# Mutating a minibinder against Altered inheritance of mitochondria protein 1

Our target was Altered inheritance of mitochondria protein 1 from Saccharomycetales, or possibly one domain of it.

Target sequence: MFRSLARKLPQARLGRRFLSSDMDEYETMIYKKLAQELEPSNLSVRDISGGCGSMFAINIESPKFKGLPMIKQHRLVNELLKDEIAKWHGLQLKTKAKK

Starting binder: QKYIVISILEEEESPNTITFIVDLYDRENDEPLEVMFLFKLYPGESEEDIIREFRRELRRFLNQ

The two are predicted to dock like this:
């Protein structure tokens, strides 16, 4: 189920291309949801489980975090993505308020 | 090495979720940074399994 770390480089699987550096459709859906709700100045969303959809890394910088301690910034993202996070095994989340 | 680990705090926010709050210093941007690593505890998994997964993911983060 999970892809190994060696599969971060493009590898063939049923119907996929060797290069996997582009966001897939699911990553794009997550990206768009965060972009619409938090209006970030900087945002990245990556499946870090090798394409298995079980572990995600999210980096987000947003003016919506202004004045919030980091724990509350994390909570805002967790609430927005609660239905998706319920499907994931894990999440690595980095938030920033200013820049 | 881009990051320096300052502290790690483990919290169990719910019966099936373990969170690690990692305080770091970001040497590239010369600023403090806090990263949350959240893991779901599935039936048949132990806390030791999650700690092992966390250590693996933290190492990966620190080496990027």
């Amino acid at each position: 189920m999970f892809r190994s770390l060696a599969r971060k480089l493009p590898q063939a699987r049923l119907g996929r291309r060797f290069l996997s550096s582009d966001m897939d459709e699911y990553e794009t859906m997550i990206y768009k949801k965060l972009a619409q709700e938090l209006e970030p100045s900087n945002l990245s969303v990556r499946d870090i489980s090798g394409g298995c959809g079980s572990m995600f890394a999210i980096n987000i910088e947003s003016p919506k975090f202004k004045g919030l301690p980091m724990i509350k910034q994390h909570r805002l993202v967790n609430e927005l993505l609660k239905d998706e996070i319920a499907k994931w095994h894990g999440l690595q989340l980095k938030t920033k308020a200013k820049k | 090495q881009k990051y320096i680990v300052i502290s790690i705090l483990e919290e169990e926010e719910s019966p099936n979720t373990i969170t690690f709050i990692v305080d770091l210093y970001d040497r590239e941007n010369d600023e403090p940074l806090e990263v949350m690593f959240l893991f779901k505890l599935y039936p048949g998994e132990s806390e030791e399994d999650i700690i092992r997964e966390f250590r693996r993911e933290l190492r990966r983060f620190l080496n990027q």

All the structures and binding effects that follow were computed, and none was measured.

## Glu53 to Leu

We began on the binder's helix, where Glu53 hydrogen-bonded to the target's His89. With leucine there, predicted affinity increased, making this mutant the running best. Leu53 only grazed His89, while the binder's Glu57 settled against target Met55. Shedding a charge may have helped the helix sit against the target.

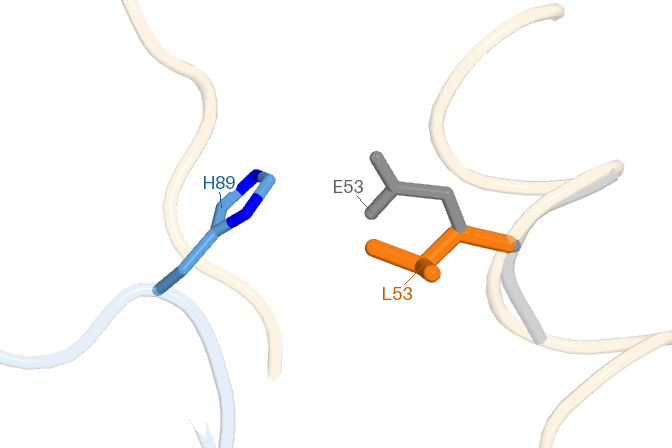
Glu53 to Leu beside target His89, with the old side chain gray, the new one orange and the target blue. Here and below, any dashes link polar atoms that lie close in one sampled model; the text counts only contacts that most of the models share.

## Glu34 to Val and Phe39 to Lys

On the binder's third strand, Glu34 rested against the target's Met70 and His74, and Phe39 against its Met55. Predicted binding was sharply reduced. No reliable pose emerged, so we could only suspect that charged lysine made a poor neighbor for Met55.

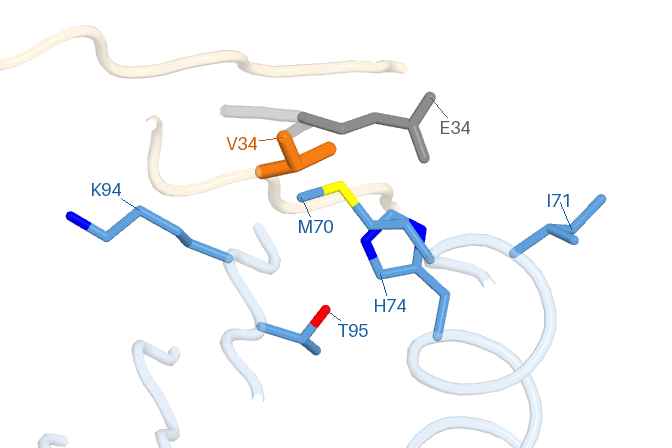
Glu34 to Val, overlaid on the earlier pose near target Met70 and His74.

## Phe37 to Trp

Next came a larger ring at the binder's Phe37, which lay against target Gln92. This one mutation was predicted to destabilize the complex severely. The mutant could not be placed with confidence; perhaps the site had no room for tryptophan.

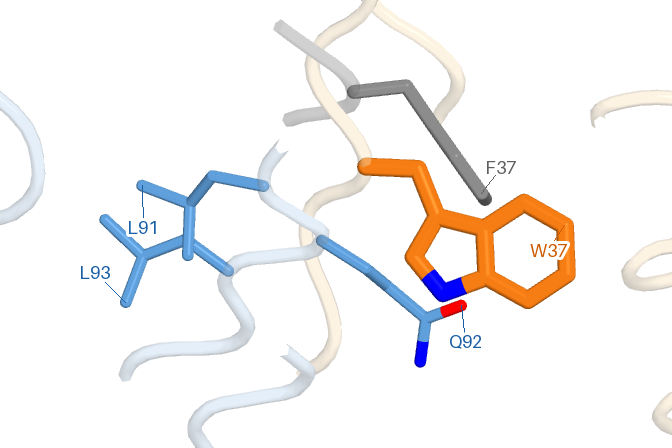
Phe37 to Trp, overlaid on the earlier pose near target Leu91, Gln92 and Leu93.

## Lys40 to Leu, Tyr42 to Arg and Leu53 to Ala

These binder residues surrounded the target's His89: Lys40 and the loop residue Tyr42 touched it and hydrogen-bonded to it, while Leu53 brushed it. The mutant underperformed in silico. Leu40 reached target Ile85 and Ala86, but hydrogen bonding to His89 thinned, Ala53 made no lasting contact, and binder Glu34 left target His74. A looser hold on His89 may have been the cost.

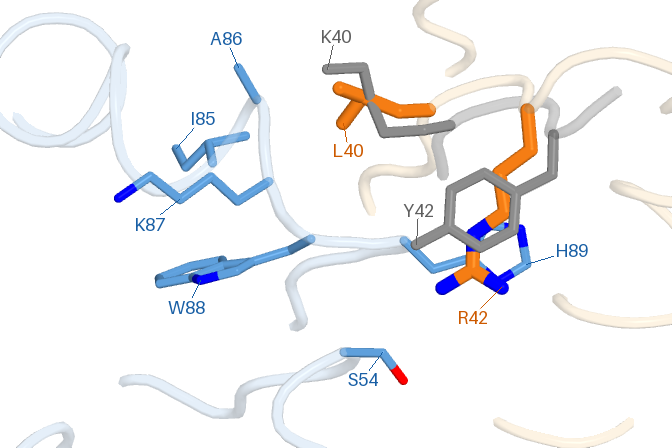
Lys40 to Leu and Tyr42 to Arg, with target Ile85, Ala86 and His89.

## Glu34 to Ile and Tyr42 to Val

The binder's Glu34 touched target Met70 and His74, and its Tyr42 bonded to the backbone of target His89. Predicted affinity decreased with this pair. Ile34 kept only Met70, and Val42 hardly reached His89. A salt bridge formed from binder Glu11 to target Arg75, but another broke between binder Glu31 and target Lys96. The losses probably outweighed the gain.

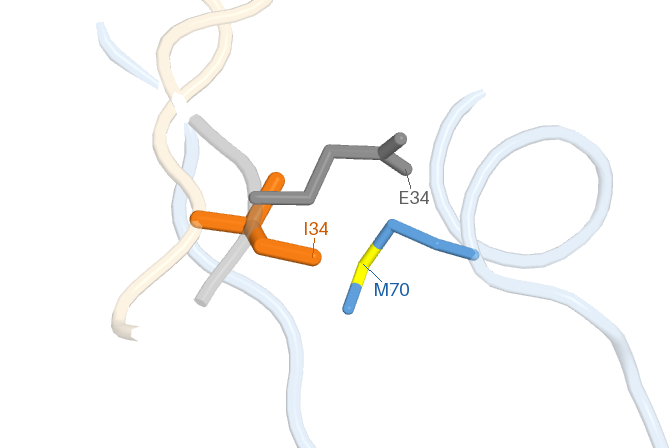
Glu34 to Ile beside target Met70, with the old binder overlaid on the new pose.

## Leu38 to Asn, Leu53 to Phe and Phe61 to Met

Here the binder's Leu38 paired backbones with target Leu91, while Leu53 grazed target His89 and Phe61 leaned on target Gln92. In silico, the mutant underperformed badly. Yet Asn38 kept the backbone bond, Met61 still met Gln92, and Phe53 lost only a faint touch. The contacts did not explain so large a drop.

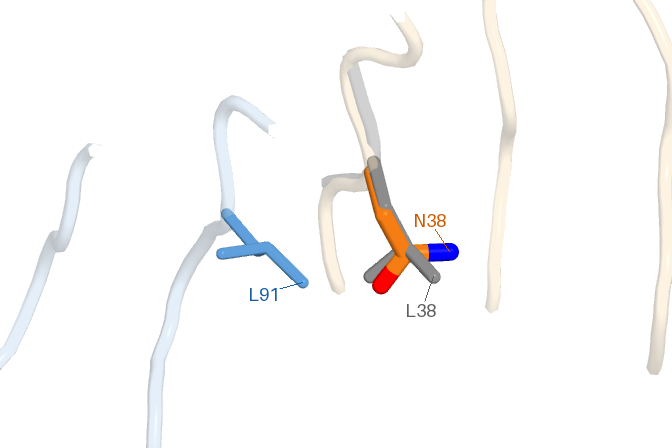
Leu38 to Asn beside target Leu91, with the old binder overlaid on the new pose.

## Phe39 to Ile

This time the binder's Phe39, which lay on target Met55, changed alone. Predicted binding was reduced. Ile39 lost Met55 and only skimmed the target's His89 and Gly90, although binder Lys40 gained a bond to the backbone of target Trp88. The shorter, branched side chain apparently lacked the ring's reach.

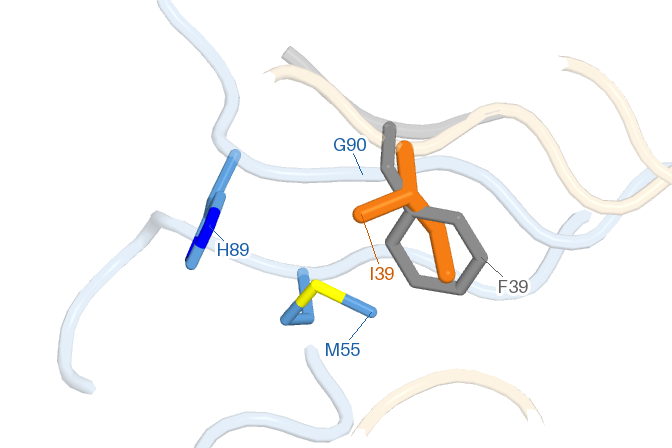
Phe39 to Ile, with target Met55, His89 and Gly90.

## Glu31 to Asp, Phe39 to Tyr and Glu45 to Asp

The binder's Glu31 formed a salt bridge with target Lys96, Phe39 touched target Met55, and Glu45 hydrogen-bonded to target His89. Predicted affinity decreased steeply. Tyr39 stayed on Met55, but neither aspartate kept its bond, plausibly because each was a carbon shorter. The binder also lost Tyr42's bond to His89 and Glu57's contact with Met55.

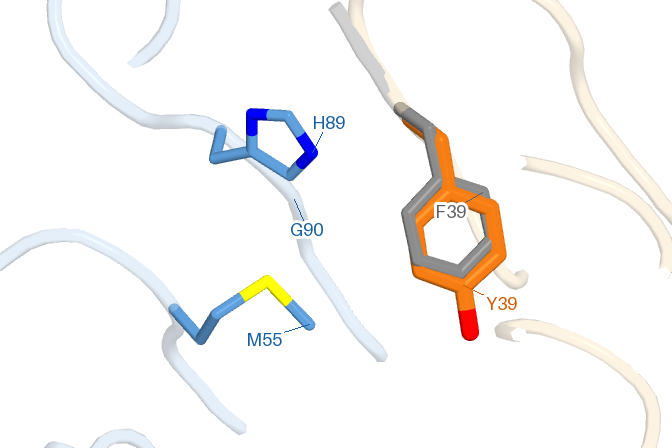
Phe39 to Tyr, with target Met55, His89 and Gly90.

## Met36 to Asn, Lys40 to Asn and Glu45 to Ile

The binder's Met36 nestled among the target's His74, Asn78, Leu91 and Leu93, while its Lys40 and Glu45 bonded to target His89. Together, these mutations were predicted to destabilize the complex greatly. Asn36 bonded to His74, and Asn40 to the target backbone at Ile85, Ala86 and Trp88. Those gains seemingly could not repay the reduced packing at position 36 and the His89 bonds lost from binder positions 42 and 45.

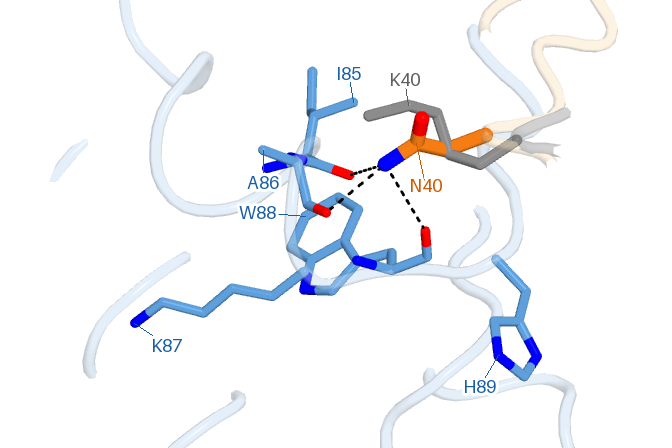
Lys40 to Asn, with target Ile85, Ala86, Trp88 and His89.

## Met36 to Glu and Glu57 to Tyr

Binder Met36, in that same niche, now changed along with the helix residue Glu57, which touched target Met55. This mutant outperformed the running best in silico and replaced it. Glu36 hydrogen-bonded to the target's His74 and Asn78, and Tyr57 covered both Ile48 and Met55 of the target. Either the new bonds or the broader nonpolar contact could have helped.

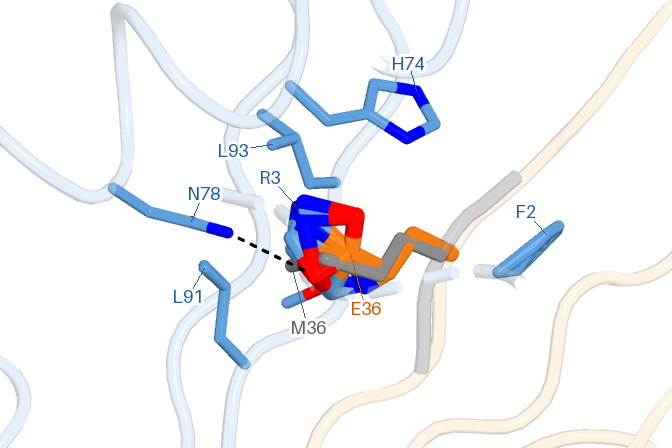
Met36 to Glu, with target His74, Asn78, Leu91 and Leu93.

## Glu34 to Phe and Leu38 to Pro

The binder's Glu34 now touched just Met70 on the target, and Leu38 still bonded to the backbone of target Leu91. A large decrease in predicted affinity followed these mutations, and no trustworthy pose was found. Proline, lacking an amide hydrogen, probably disrupted the strand pairing, though bulky Phe34 may have contributed.

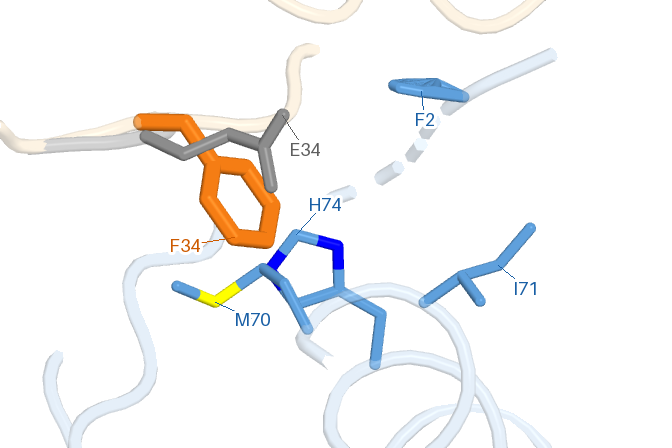
Glu34 to Phe, overlaid on the earlier pose near target Met70 and His74.

## Leu38 to Trp, Phe39 to Met and Lys40 to Val

Along the binder's strand, Leu38 paired with target Leu91, Phe39 met target Met55, and Lys40 bonded to target Ile85, Ala86 and His89. Predicted binding was greatly reduced. Trp38 reached the target's Asn78 and Ile85, and Met39 kept Met55, but Val40 held only His89. Losing lysine's bonds or adding tryptophan's bulk might have been responsible.

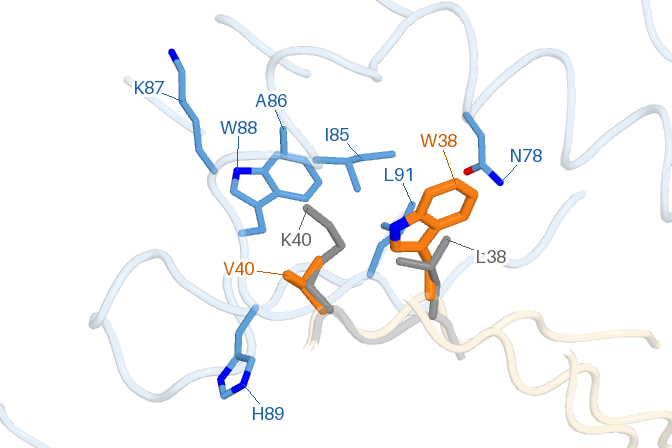
Lys40 to Val and Leu38 to Trp, with target Asn78, Ile85, Ala86, His89 and Leu91.

## Glu11 to Val, Ile21 to Val and Tyr42 to Glu

On the binder's first two strands, Glu11 had no stable target partner and Ile21 grazed target His74; in the loop, Tyr42 bonded to target His89. Predicted binding was essentially unchanged, and the running best stood. Neither valine engaged the target. Glu42 still touched His89, though it lacked tyrosine's bond and binder Lys40 lost one there too. A bond from binder Arg60 to the backbone of target Ile48 perhaps compensated.

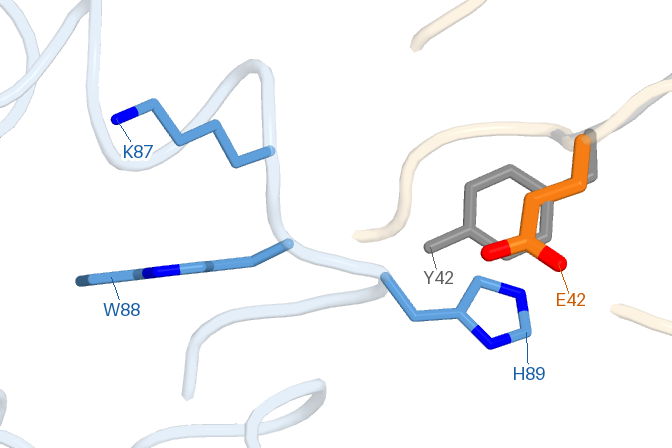
Tyr42 to Glu, with target Lys87, Trp88 and His89.

## Leu33 to Ile, Glu34 to Ser and Tyr42 to Gln

These binder residues lay against the target's Lys94, Met70 and His89, respectively. Predicted binding improved, and all three mutations were carried forward. Each new residue kept the same neighbor, yet hydrogen bonds disappeared from binder positions 36, 40 and 42. The contacts offered no clear reason for the gain.

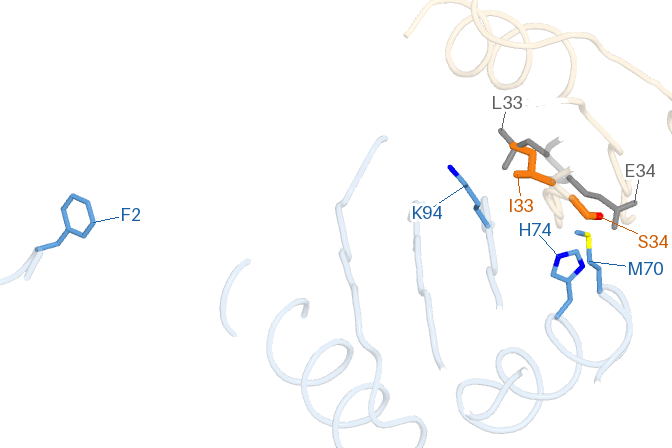
Glu34 to Ser and Leu33 to Ile, with target Met70, His74 and Lys94.

## Ile33 to Asp

The binder's Ile33 rested on target Lys94. Aspartate left predicted affinity about the same and was not kept. Asp33 formed a salt bridge with Lys94, binder Phe61 also reached that lysine, and binder Glu36 regained its bond to target His74. Charge pairing may have been an even trade for nonpolar contact.

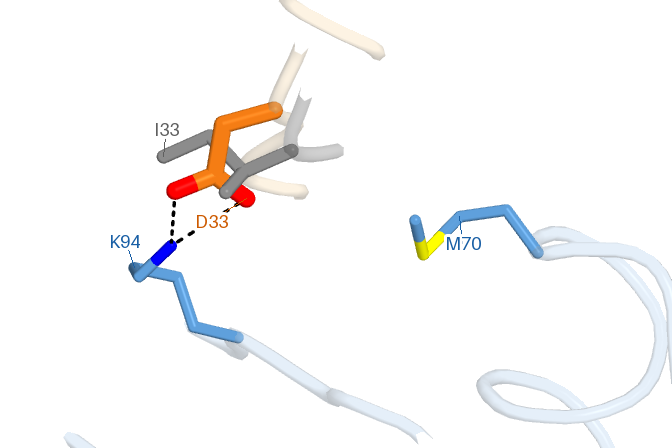
Ile33 to Asp, with target Met70 and Lys94.

## Glu36 to Leu

The binder's Glu36 touched target His74 and hydrogen-bonded to target Asn78. In silico, the leucine mutant roughly matched the running best, which stayed in place. Leu36 lay against the target's His74 and Leu93 without the Asn78 bond, and binder Ile33 left target Lys94. Packing apparently could stand in for hydrogen bonding here.

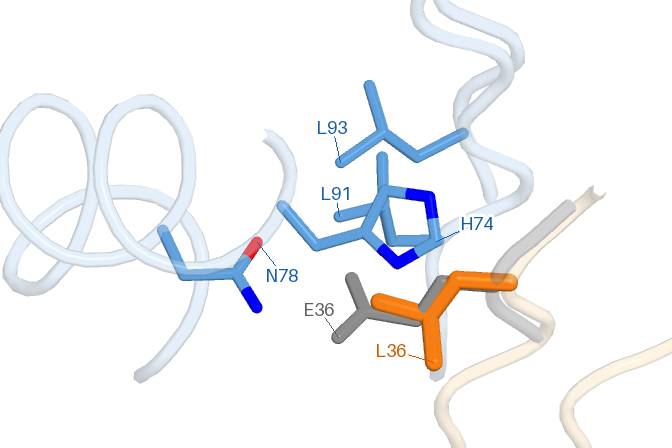
Glu36 to Leu, with target His74, Asn78, Leu91 and Leu93.

## The final design and what the predictions favored

The overall best combined Leu33 to Ile, Glu34 to Ser, Met36 to Glu, Tyr42 to Gln, Glu53 to Leu and Glu57 to Tyr. It far outperformed the starting binder in silico, with a confidently modelled interface.

Final binder: QKYIVISILEEEESPNTITFIVDLYDRENDEPISVEFLFKLQPGESEEDIIRLFRRYLRRFLNQ

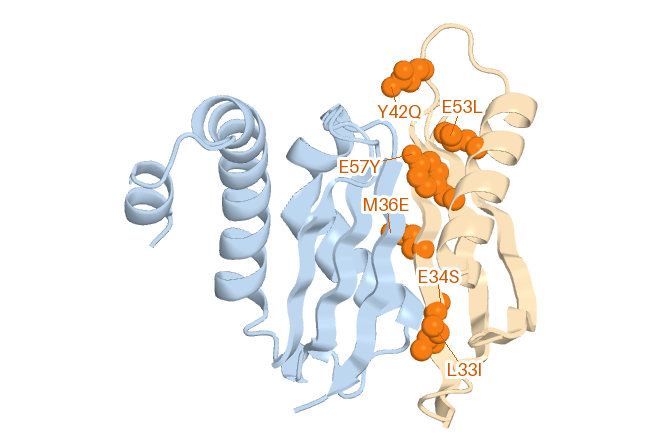
The final complex, with the target pale blue, the binder pale orange and the side chains that differ from the start as orange spheres.

So what did this target want? The predictions favored a binder strand whose backbone at positions 36, 38 and 40 paired with target Leu93, Leu91 and His89. They favored phenylalanine at 37 and 39, facing target Gln92 and Met55; tryptophan at 37 and isoleucine at 39 each reduced predicted binding alone. Position 36 accepted glutamate or leucine, and 33 isoleucine or aspartate.

On the binder's helix, they favored leucine over glutamate at 53. Evidence from combined mutations was less direct, but pointed to tyrosine at 57 over target Ile48 and Met55, small polar serine at 34, and glutamine at 42. It also supported keeping the long, charged Glu31, Lys40 and Glu45, the first for target Lys96 and the others for target His89. With the same caution, the predictions argued against hydrophobic side chains at binder position 34, lysine at 39, and replacing Leu38, especially with a proline that could break the strand pairing.